# Designing an antibody Fv against a DUF4258 domain protein

The target is a DUF4258 domain-containing protein from Acidiferrobacter sp. SPIII_3: MDCSEVKFSGHAVQRMFERDIPKAAIMAIINNGEIIQHYPSGVSVLILGFAGNRPLHVVVARLPEGGTCLVVTTYVPDPQIWSDDYRSRRTP

The starting binder is an antibody Fv: VH: EVQLVESGGGLVKPGGSLRLSCAASGYNFDDSELHWVRQAPGKGLEWIGYIFILIDYTHYNEKFKTRFTISVDKAKNSAYLQMNSLRAEDTAVYYCTRREFGKLEFTYWGQGTLVTVSS VL: DIQMTQSPSSLSASVGDRVTITCRASEDIERLLAWYQQKPGKVPKLLIYDAARLQTGVPSRFSGTGSGTDYTLTISSLQPEDVATYFCQQSKKAPETFGQGTKLEIK

Predicted structure:
């Protein structure tokens, strides 16, 4: 994802603190991670990346007229919801 | 407890304007999307649009884009739907609904406010 | 726009019956589908998200399945409190769209 500036929402900072996710890991995932879902409005995406062996999902929004990206939230994908490669929701 | 309360509905003549309000409480207002959805009497649900409050970004169903405007007042924890050039077909119950970041479903709904557009 | 078509438009069933309601999307929605229950005079209530995930507090008699364009809501044993209109909703692409609804009644 190509961002000229990255900002973090208060929600994202709270989640990063609660889940022990360093800012550097999020920055690496934004730059090098895989976009696995586009949200319906087209302004935000779900990115898969890894901090070491730890899978992370990062929700990032981008303003269409700006180069600013906002980290909206982040979490460790729940293996009961997500496939073994963390890219797809499981079929029950 | 998350609560959403719509207000400002009523009777309006065709061609008129009305502003609906959605007062939010029980969560950090900035930390979500706020959507407007309507339901004509005896009909299904129709998505109008939303605001991504953190970045002041709106996106509309093209059907409404020229007549309806979504805005917020963060100090009042409130969202608004400004409706202009109203038509009889705009008669509906109008809901605001919150969508949590990273989710796709609408979990939290207000009680709705009725707008009647009639001569 | 992605069109969502529900079937049937209405149905009547007896307490204890297995009920199925279908929802077809005009294009692949990748299981990004939710089901809502709307009881008379009430607001919509989320039942199922991600095609098959049960929302917290929803009875286990409700289940969802499907992929691609074809999705099903099932009530395994109908209860009197299940009288409602049921809607599907896609979240693959804006504008987000709902099925026209299925009105469920008790015989």
């Amino acid at each position: 994802m190509d961002c000229s500036e990255v900002k973090f929402s208060g929600h994202a900072v709270q989640r990063m603190f609660e889940r022990d996710i360093p800012k550097a890991a999020i920055m690496a995932i934004i730059n090098n991670g895989e976009i696995i879902q586009h949200y319906p409005s087209g302004v935000s995406v779900l990115i898969l990346g890894f901090a070491g062996n730890r899978p992370l999902h990062v929700v990032v929004a981008r303003l269409p007229e700006g180069g600013t990206c906002l980290v909206v939230t982040t979490y460790v994908p729940d293996p009961q919801i997500w496939s073994d490669d963390y890219r797809s929701r499981r079929t029950p | 407890e998350v609560q959403l309360v719509e207000s400002g509905g009523g009777l309006v003549k065709p061609g008129g304007s009305l502003r609906l309000s959605c007062a939010a409480s029980g969560y950090n207002f900035d930390d979500s999307e706020l959507h407007w959805v309507r339901q004509a009497p005896g009909k299904g649900l129709e998505w109008i649009g939303y605001i991504f409050i953190l970045i002041d970004y709106t996106h509309y169903n093209e059907k409404f884009k020229t007549r309806f405007t979504i805005s917020v007042d963060k100090a009042k924890n409130s969202a608004y739907l400004q409706m202009n050039s109203l038509r009889a077909e705009d008669t509906a119950v109008y809901y605001c609904t919150r969508r949590e970041f990273g989710k796709l479903e609408f979990t939290y709904w207000g009680q709705g406010t009725l707008v009647t557009v009639s001569s | 726009d992605i069109q969502m078509t529900q079937s049937p438009s209405s149905l009547s069933a007896s307490v204890g019956d297995r009920v199925t309601i279908t929802c077809r999307a005009s294009e692949d929605i990748e299981r990004l589908l939710a089901w809502y229950q709307q009881k008379p005079g009430k607001v919509p209530k989320l039942l199922i998200y991600d095609a098959a995930r049960l929302q917290t507090g929803v009875p286990s008699r409700f289940s969802g399945t499907g992929s691609g364009t074809d999705y099903t809501l099932t009530i395994s044993s109908l209860q009197p409190e299940d009288v409602a209109t049921y809607f599907c909703q896609q979240s693959k692409k804006a504008p987000e769209t709902f099925g026209q609804g299925t009105k469920l009644e008790i015989k």

Residues are numbered sequentially along each chain, not by an antibody numbering scheme. The site spans the target's helical H11, strand residues including V72 and T73, a loop around Y39, P40 and S41, and loop residues toward the C-terminus, from Q80 to P92. At the start, the heavy chain covers H11 and the strands, the light chain faces the C-terminal stretch, and both meet at P40.

Binding has not been measured, and every structure and outcome here is a computed prediction. Each candidate is built from, and compared with, the best design so far, called the template.

Candidate 1. The binder is altered by light-chain R53F, and its predicted grip on the target tightens. In CDR-L2, the arginine packs on target I81 and hydrogen-bonds to the backbone of Q80 and I81. Phenylalanine keeps only the packing, and light-chain A94 also loses its backbone hydrogen bond with target P40. A nonpolar ring against isoleucine may be worth more here than those bonds. This becomes the template.

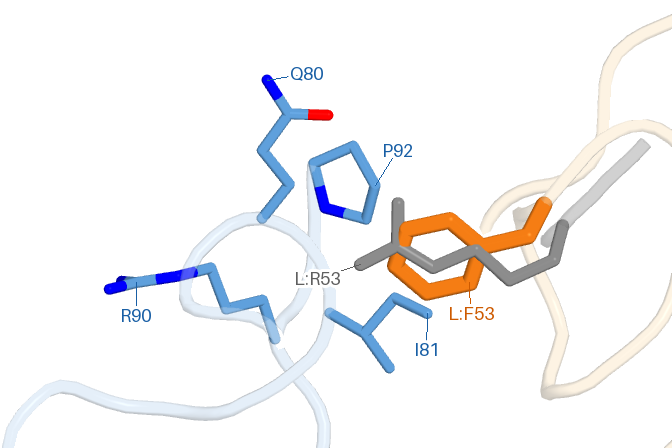
Light-chain R53F near target Q80 and I81, with the old side chain gray, the new one orange and target residues blue. Throughout, dashed lines are the polar contacts of just the one model drawn; the text goes by what most predictions agree on, which may be fewer bonds.

Candidate 2. Light-chain E30D and R31L together probably improve binding. In CDR-L1, position 30 has no steady contact either way, while position 31 shifts from target T91 to R89 and P92. Light-chain F53 also gains packing on target Q80. Removing a positive charge near the target's arginine could help, though the two mutations cannot be judged separately. Both are kept.

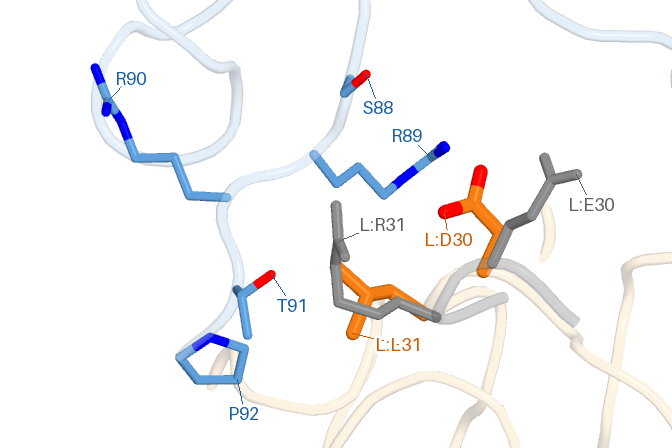
Light-chain R31L and E30D beside target R89, T91 and P92.

Candidate 3. With light-chain L32D, the binder is predicted to grip the target about the same. This CDR-L1 position exchanges packing on target R89 for a salt bridge. Light-chain D30 gains a backbone hydrogen bond to R89 and L31 gains packing on target T91, but light-chain A94 stops packing on target P40. The gains and losses may cancel, and the template stands.

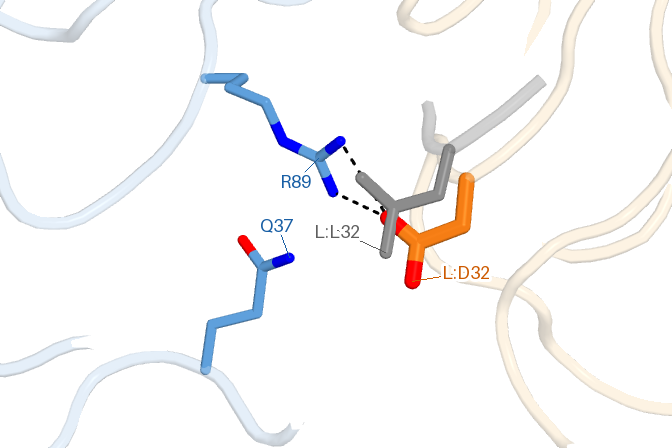
Light-chain L32D with target Q37 and R89.

Candidate 4. Heavy-chain I53L and F101L are introduced, and the modelled grip tightens. Position 53 in CDR-H2 has no steady contact before or after. In CDR-H3, L101 keeps phenylalanine's packing on target H11 and V72 but gives up T73. Heavy-chain L54 gains target V72, while F52 loses target A61. The smaller leucine may let the loops settle around V72, although neither mutation is tested alone. Both enter the template.

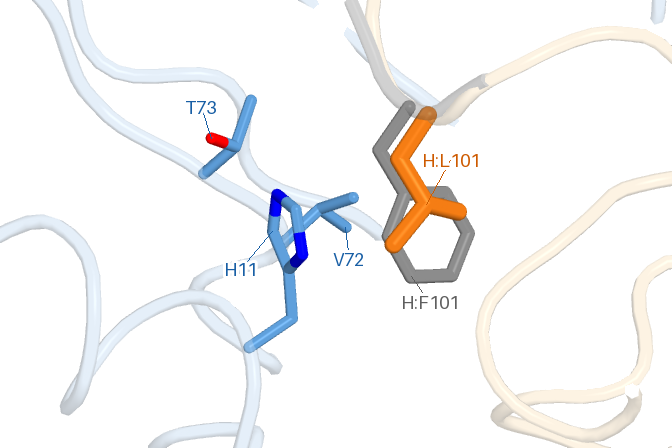
Heavy-chain F101L with target H11, V72 and T73.

Candidate 5. Heavy-chain Y57V probably makes no real difference to binding. The CDR-H2 tyrosine packs on target V43, whereas valine packs on P64, and light-chain L31 picks up target P92. One nonpolar contact appears to substitute for another, so the aromatic ring seems dispensable. The template keeps its tyrosine.

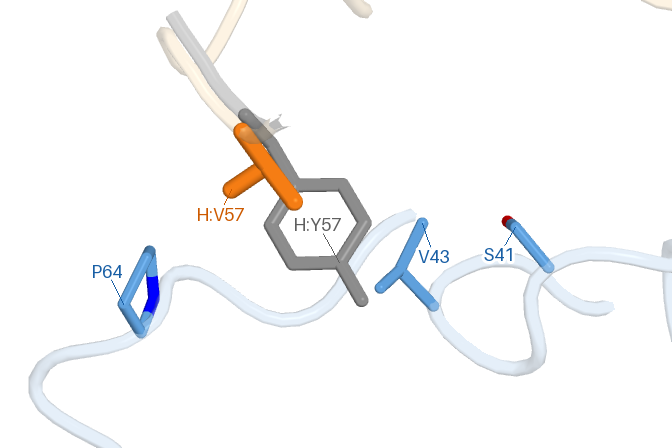
Heavy-chain Y57V among target S41, V43 and P64.

Candidate 6. With heavy-chain F52I and light-chain D50S, the binder is expected to grip far worse. In the template, F52 packs on target V43 and V72, and D50 forms a salt bridge with target R89. The candidate cannot be placed reliably on the target. Losing either the broad ring or the negative charge could be responsible, and the pair is dropped.

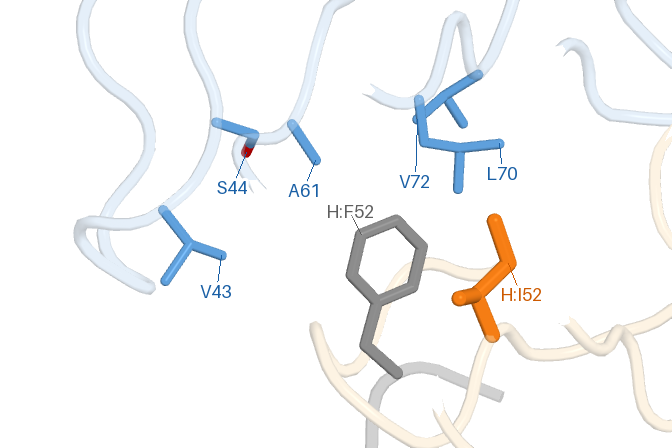
Heavy-chain F52I near target V43, A61 and V72.

Candidate 7. The binder receives heavy-chain L101I and G102Y, and its predicted grip loosens greatly. In CDR-H3, I101 keeps target V72 but loses H11. The glycine's backbone hydrogen bond to target Y39 gives way to tyrosine packing on H11, V59 and T73. Heavy-chain F52 and L54 both lose target V72, and L54 also loses S9. The bulky ring may gain its contacts by displacing its neighbours. Neither mutation is kept.

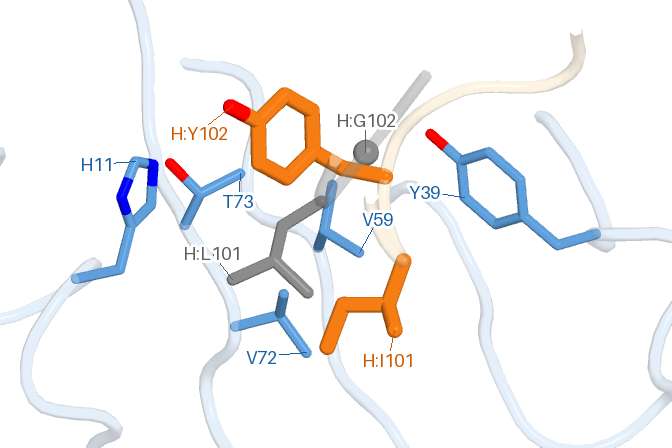
Heavy-chain G102Y and L101I with target H11, Y39, V59, V72 and T73.

Candidate 8. Heavy-chain L101I with G102N probably impairs binding severely. The template's packing on target H11 and V72 and its hydrogen bond to Y39 cannot be traced, because no dependable complex emerges. Even a modest side chain may be too much at 102, though the isoleucine could share the blame. The template is unchanged.

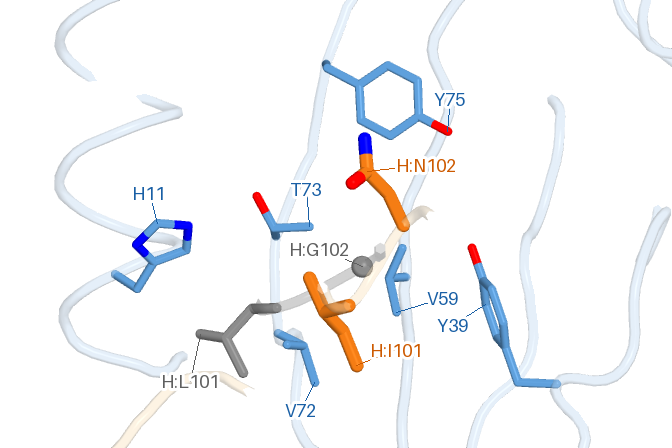
Heavy-chain L101I and G102N near target H11, Y39 and V72.

Candidate 9. With heavy-chain L101I and G102D, the modelled binder grips far worse. This time I101 retains both target H11 and V72, while D102 packs on T73 and lacks the backbone bond to Y39. Since the contacts at 101 survive, suspicion falls more heavily on replacing the glycine. The candidate is set aside.

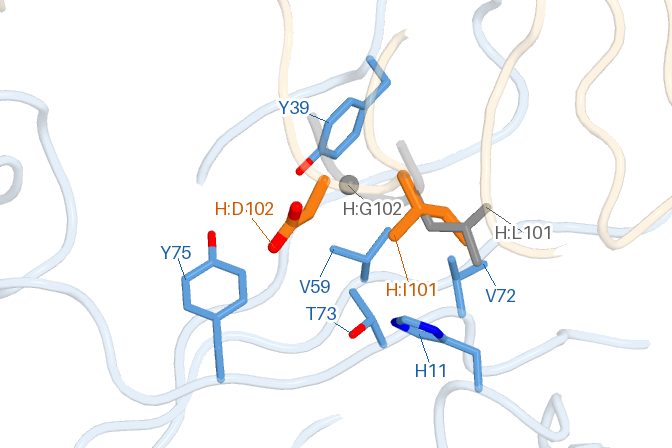
Heavy-chain L101I and G102D near target Y39, V72 and T73.

Candidate 10. Heavy-chain T107D and light-chain L32D alter the binder, and its computed grip tightens. Position 107 in CDR-H3 has no steady contact in either form. Light-chain D32 again replaces packing with a salt bridge to target R89, while D30 and L31 gain backbone hydrogen bonds to R89 and L31 packs on target T91. Light-chain F53 loses target Q80, and A94 loses packing on target P40. L32D alone was neutral on an earlier template, so the gain may depend on D107 or on the intervening heavy-chain mutations; the contacts do not say which. Both mutations are carried forward.

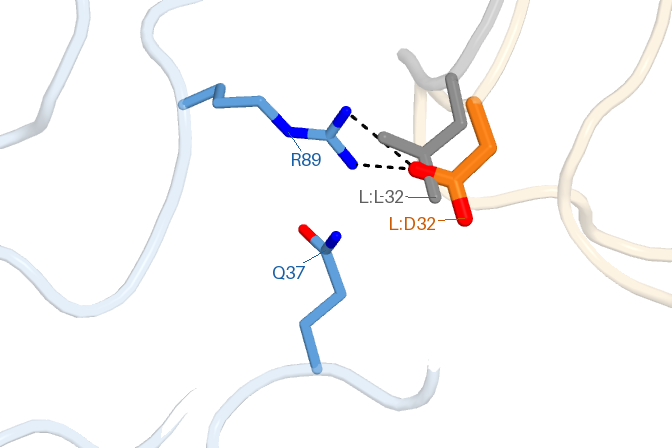
Light-chain L32D beside target Q37 and R89.

Candidate 11. Heavy-chain D31E and G102Q probably weaken binding sharply. In the template, D31 of CDR-H1 packs on target H11 and G102 bonds to target Y39 through its backbone. The candidate finds no convincing position on the target. This fits a need for glycine at 102 and leaves the longer acid at 31 unjudged. Neither is adopted.

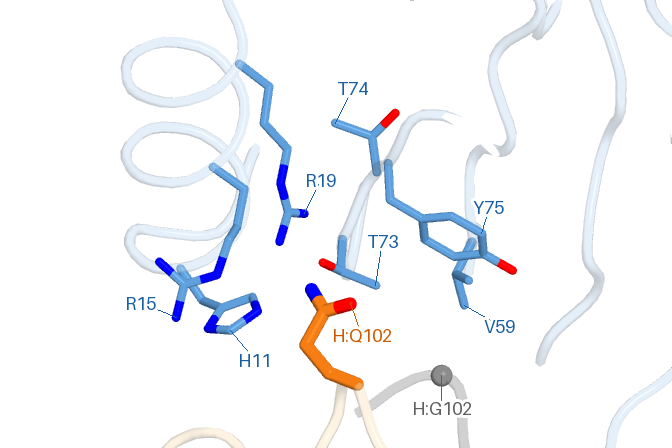
Heavy-chain G102Q, laid onto the template's pose, near target H11, V59 and T73.

Candidate 12. With light-chain D30E and L31I, the binder is predicted to grip worse. E30 keeps the backbone hydrogen bond to target R89. I31 still packs on target R89 and T91 but loses its own backbone bond. Isoleucine branches closer to the backbone than leucine and may disturb the loop, although a cost from E30 is also possible. The template stays.

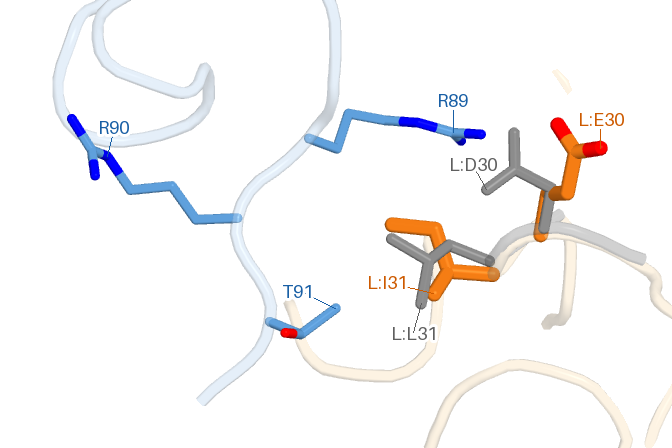
Light-chain L31I and D30E with target R89, R90 and T91.

Candidate 13. The binder is changed by heavy-chain R99A and light-chain D32N, and its expected grip becomes much looser. R99, in CDR-H3, only grazes target P40, while D32 holds a salt bridge to target R89. No reliable complex is obtained. Asparagine cannot form that bridge, but earlier templates managed with uncharged leucine there, so R99 may also matter, perhaps by supporting its loop. The pair is discarded.

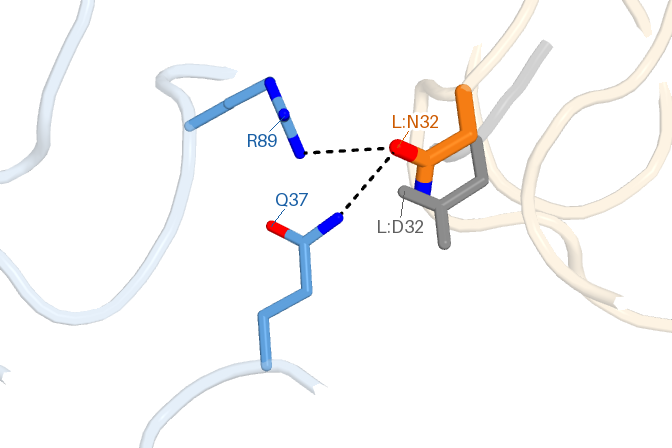
Light-chain D32N near target Q37 and R89.

Candidate 14. Light-chain K92R probably leaves binding about as it is. Both side chains only brush target H38 and P40 from CDR-L3. Exchanging one long, positive residue for another at the rim plausibly gives the target little to distinguish. Lysine stays in the template.

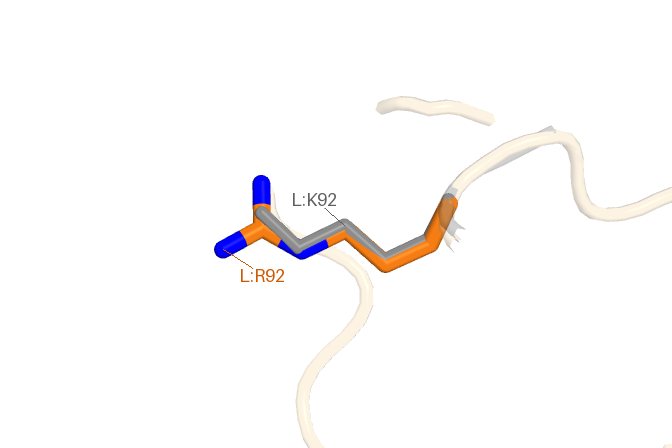
Light-chain K92R, with no target residue close enough to be drawn.

Candidate 15. With heavy-chain G102K, the binder is modelled to grip far worse. The glycine's backbone bond to target Y39 has no counterpart to inspect, since the candidate has no trustworthy placement. This single mutation shows that a change at 102 can be enough for a large predicted loss. Aromatic, neutral polar, acidic and basic replacements all fare badly, suggesting that the loop needs glycine's small size or backbone freedom. G102 remains.

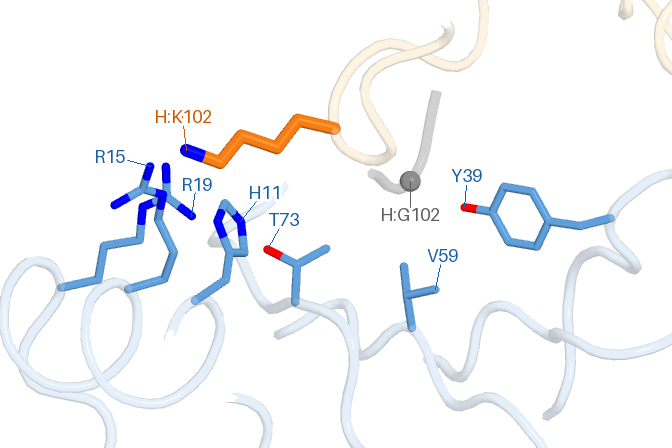
Heavy-chain G102K, laid onto the template's pose, near target H11, Y39 and T73.

Candidate 16. Light-chain D30Y and D50V are introduced, and the predicted grip loosens markedly. Y30 has no steady contact, and the backbone bonds from light-chain positions 30 and 31 to target R89 disappear. V50 still packs on R89 but cannot form a salt bridge. New packing of light-chain T65 on target P92 does not compensate. Stripping two acids from around the arginine is a likely cause, and neither mutation is retained.

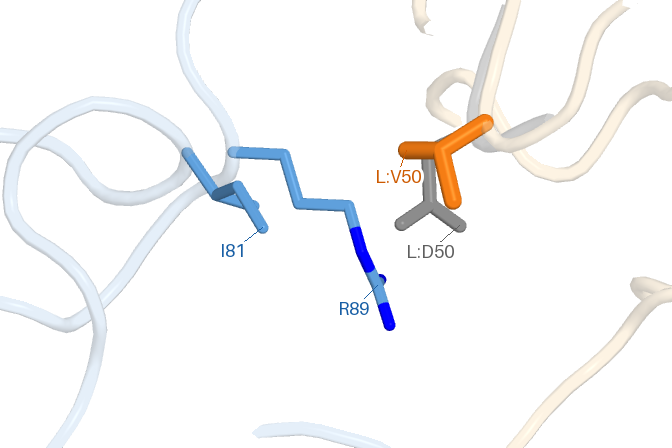
Light-chain D50V with target I81 and R89.

Candidate 17. Light-chain L31N and D32Y probably impair binding greatly. N31 merely skims target R89, R90 and T91, losing leucine's packing and backbone bond. Y32 trades the salt bridge with R89 for packing and a hydrogen bond on target Q37, and light-chain D30 loses its bond to R89. Reaching Q37 seems a poor exchange for CDR-L1's hold on the arginine. The template is kept.

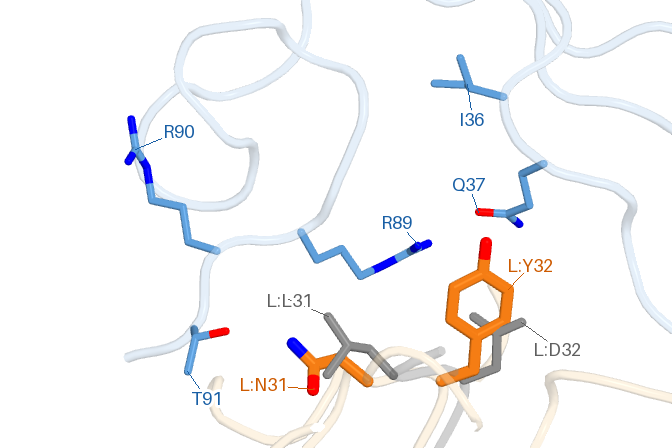
Light-chain L31N and D32Y with target Q37, R89 and T91.

Candidate 18. With heavy-chain Y57E and light-chain F53L, the binder is expected to grip far worse. In the template, these rings pack on target V43 and I81, respectively; the candidate yields no credible complex. Valine was tolerated at 57, so a charge beside nonpolar V43 may be the difficulty, but a smaller side chain against I81 could also contribute. Both mutations are left out.

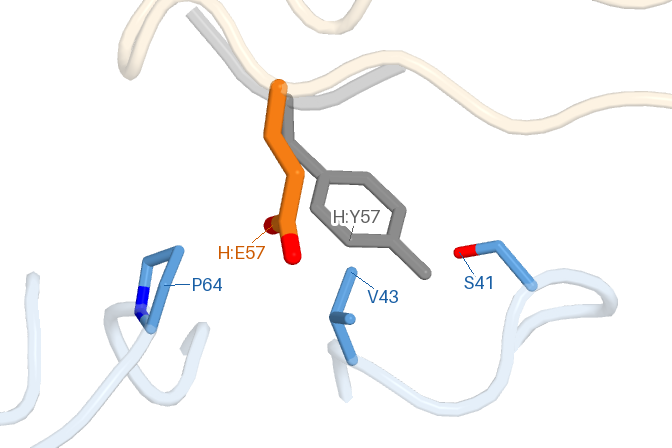
Heavy-chain Y57E, laid onto the template's pose, near target S41, V43 and P64.

The best design overall is candidate 10, with a confidently modelled interface and predicted binding far better than at the start. It carries heavy-chain I53L, F101L and T107D, and light-chain E30D, R31L, L32D and R53F.

Its sequence is: VH: EVQLVESGGGLVKPGGSLRLSCAASGYNFDDSELHWVRQAPGKGLEWIGYIFLLIDYTHYNEKFKTRFTISVDKAKNSAYLQMNSLRAEDTAVYYCTRRELGKLEFDYWGQGTLVTVSS VL: DIQMTQSPSSLSASVGDRVTITCRASEDIDLDLAWYQQKPGKVPKLLIYDAAFLQTGVPSRFSGTGSGTDYTLTISSLQPEDVATYFCQQSKKAPETFGQGTKLEIK

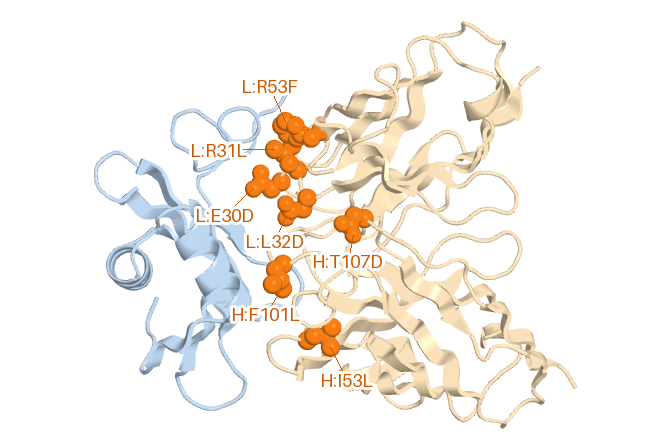
The whole final complex, with the target pale blue, the binder pale orange and side chains that differ from the start as orange spheres.

On the heavy-chain side, the predictions favor nonpolar packing around target V72, supplied by F52, L54 and L101, with L101 also meeting target H11. They most clearly favor glycine at heavy-chain 102, whose backbone bonds to target Y39. Heavy-chain 57 accepts tyrosine or valine. Heavy-chain Y50 and L104 and light-chain A94 and E96 hold the target's Y39 to S41 loop, though none is varied here.

On the light-chain side, the predictions favor phenylalanine over arginine at 53, against target I81, and an acidic surround for target R89. Light-chain D32 and D50 provide salt bridges, D30 and L31 add backbone hydrogen bonds, and L31 packs along target R89 and T91. Most of these preferences rest on paired mutations, so they describe groups better than single residues.

Above all, the predictions argue against any of the tested side chains at heavy-chain 102. More tentatively, they discourage removing the acids around target R89, shrinking heavy-chain F52 or R99, and placing a charge beside target V43.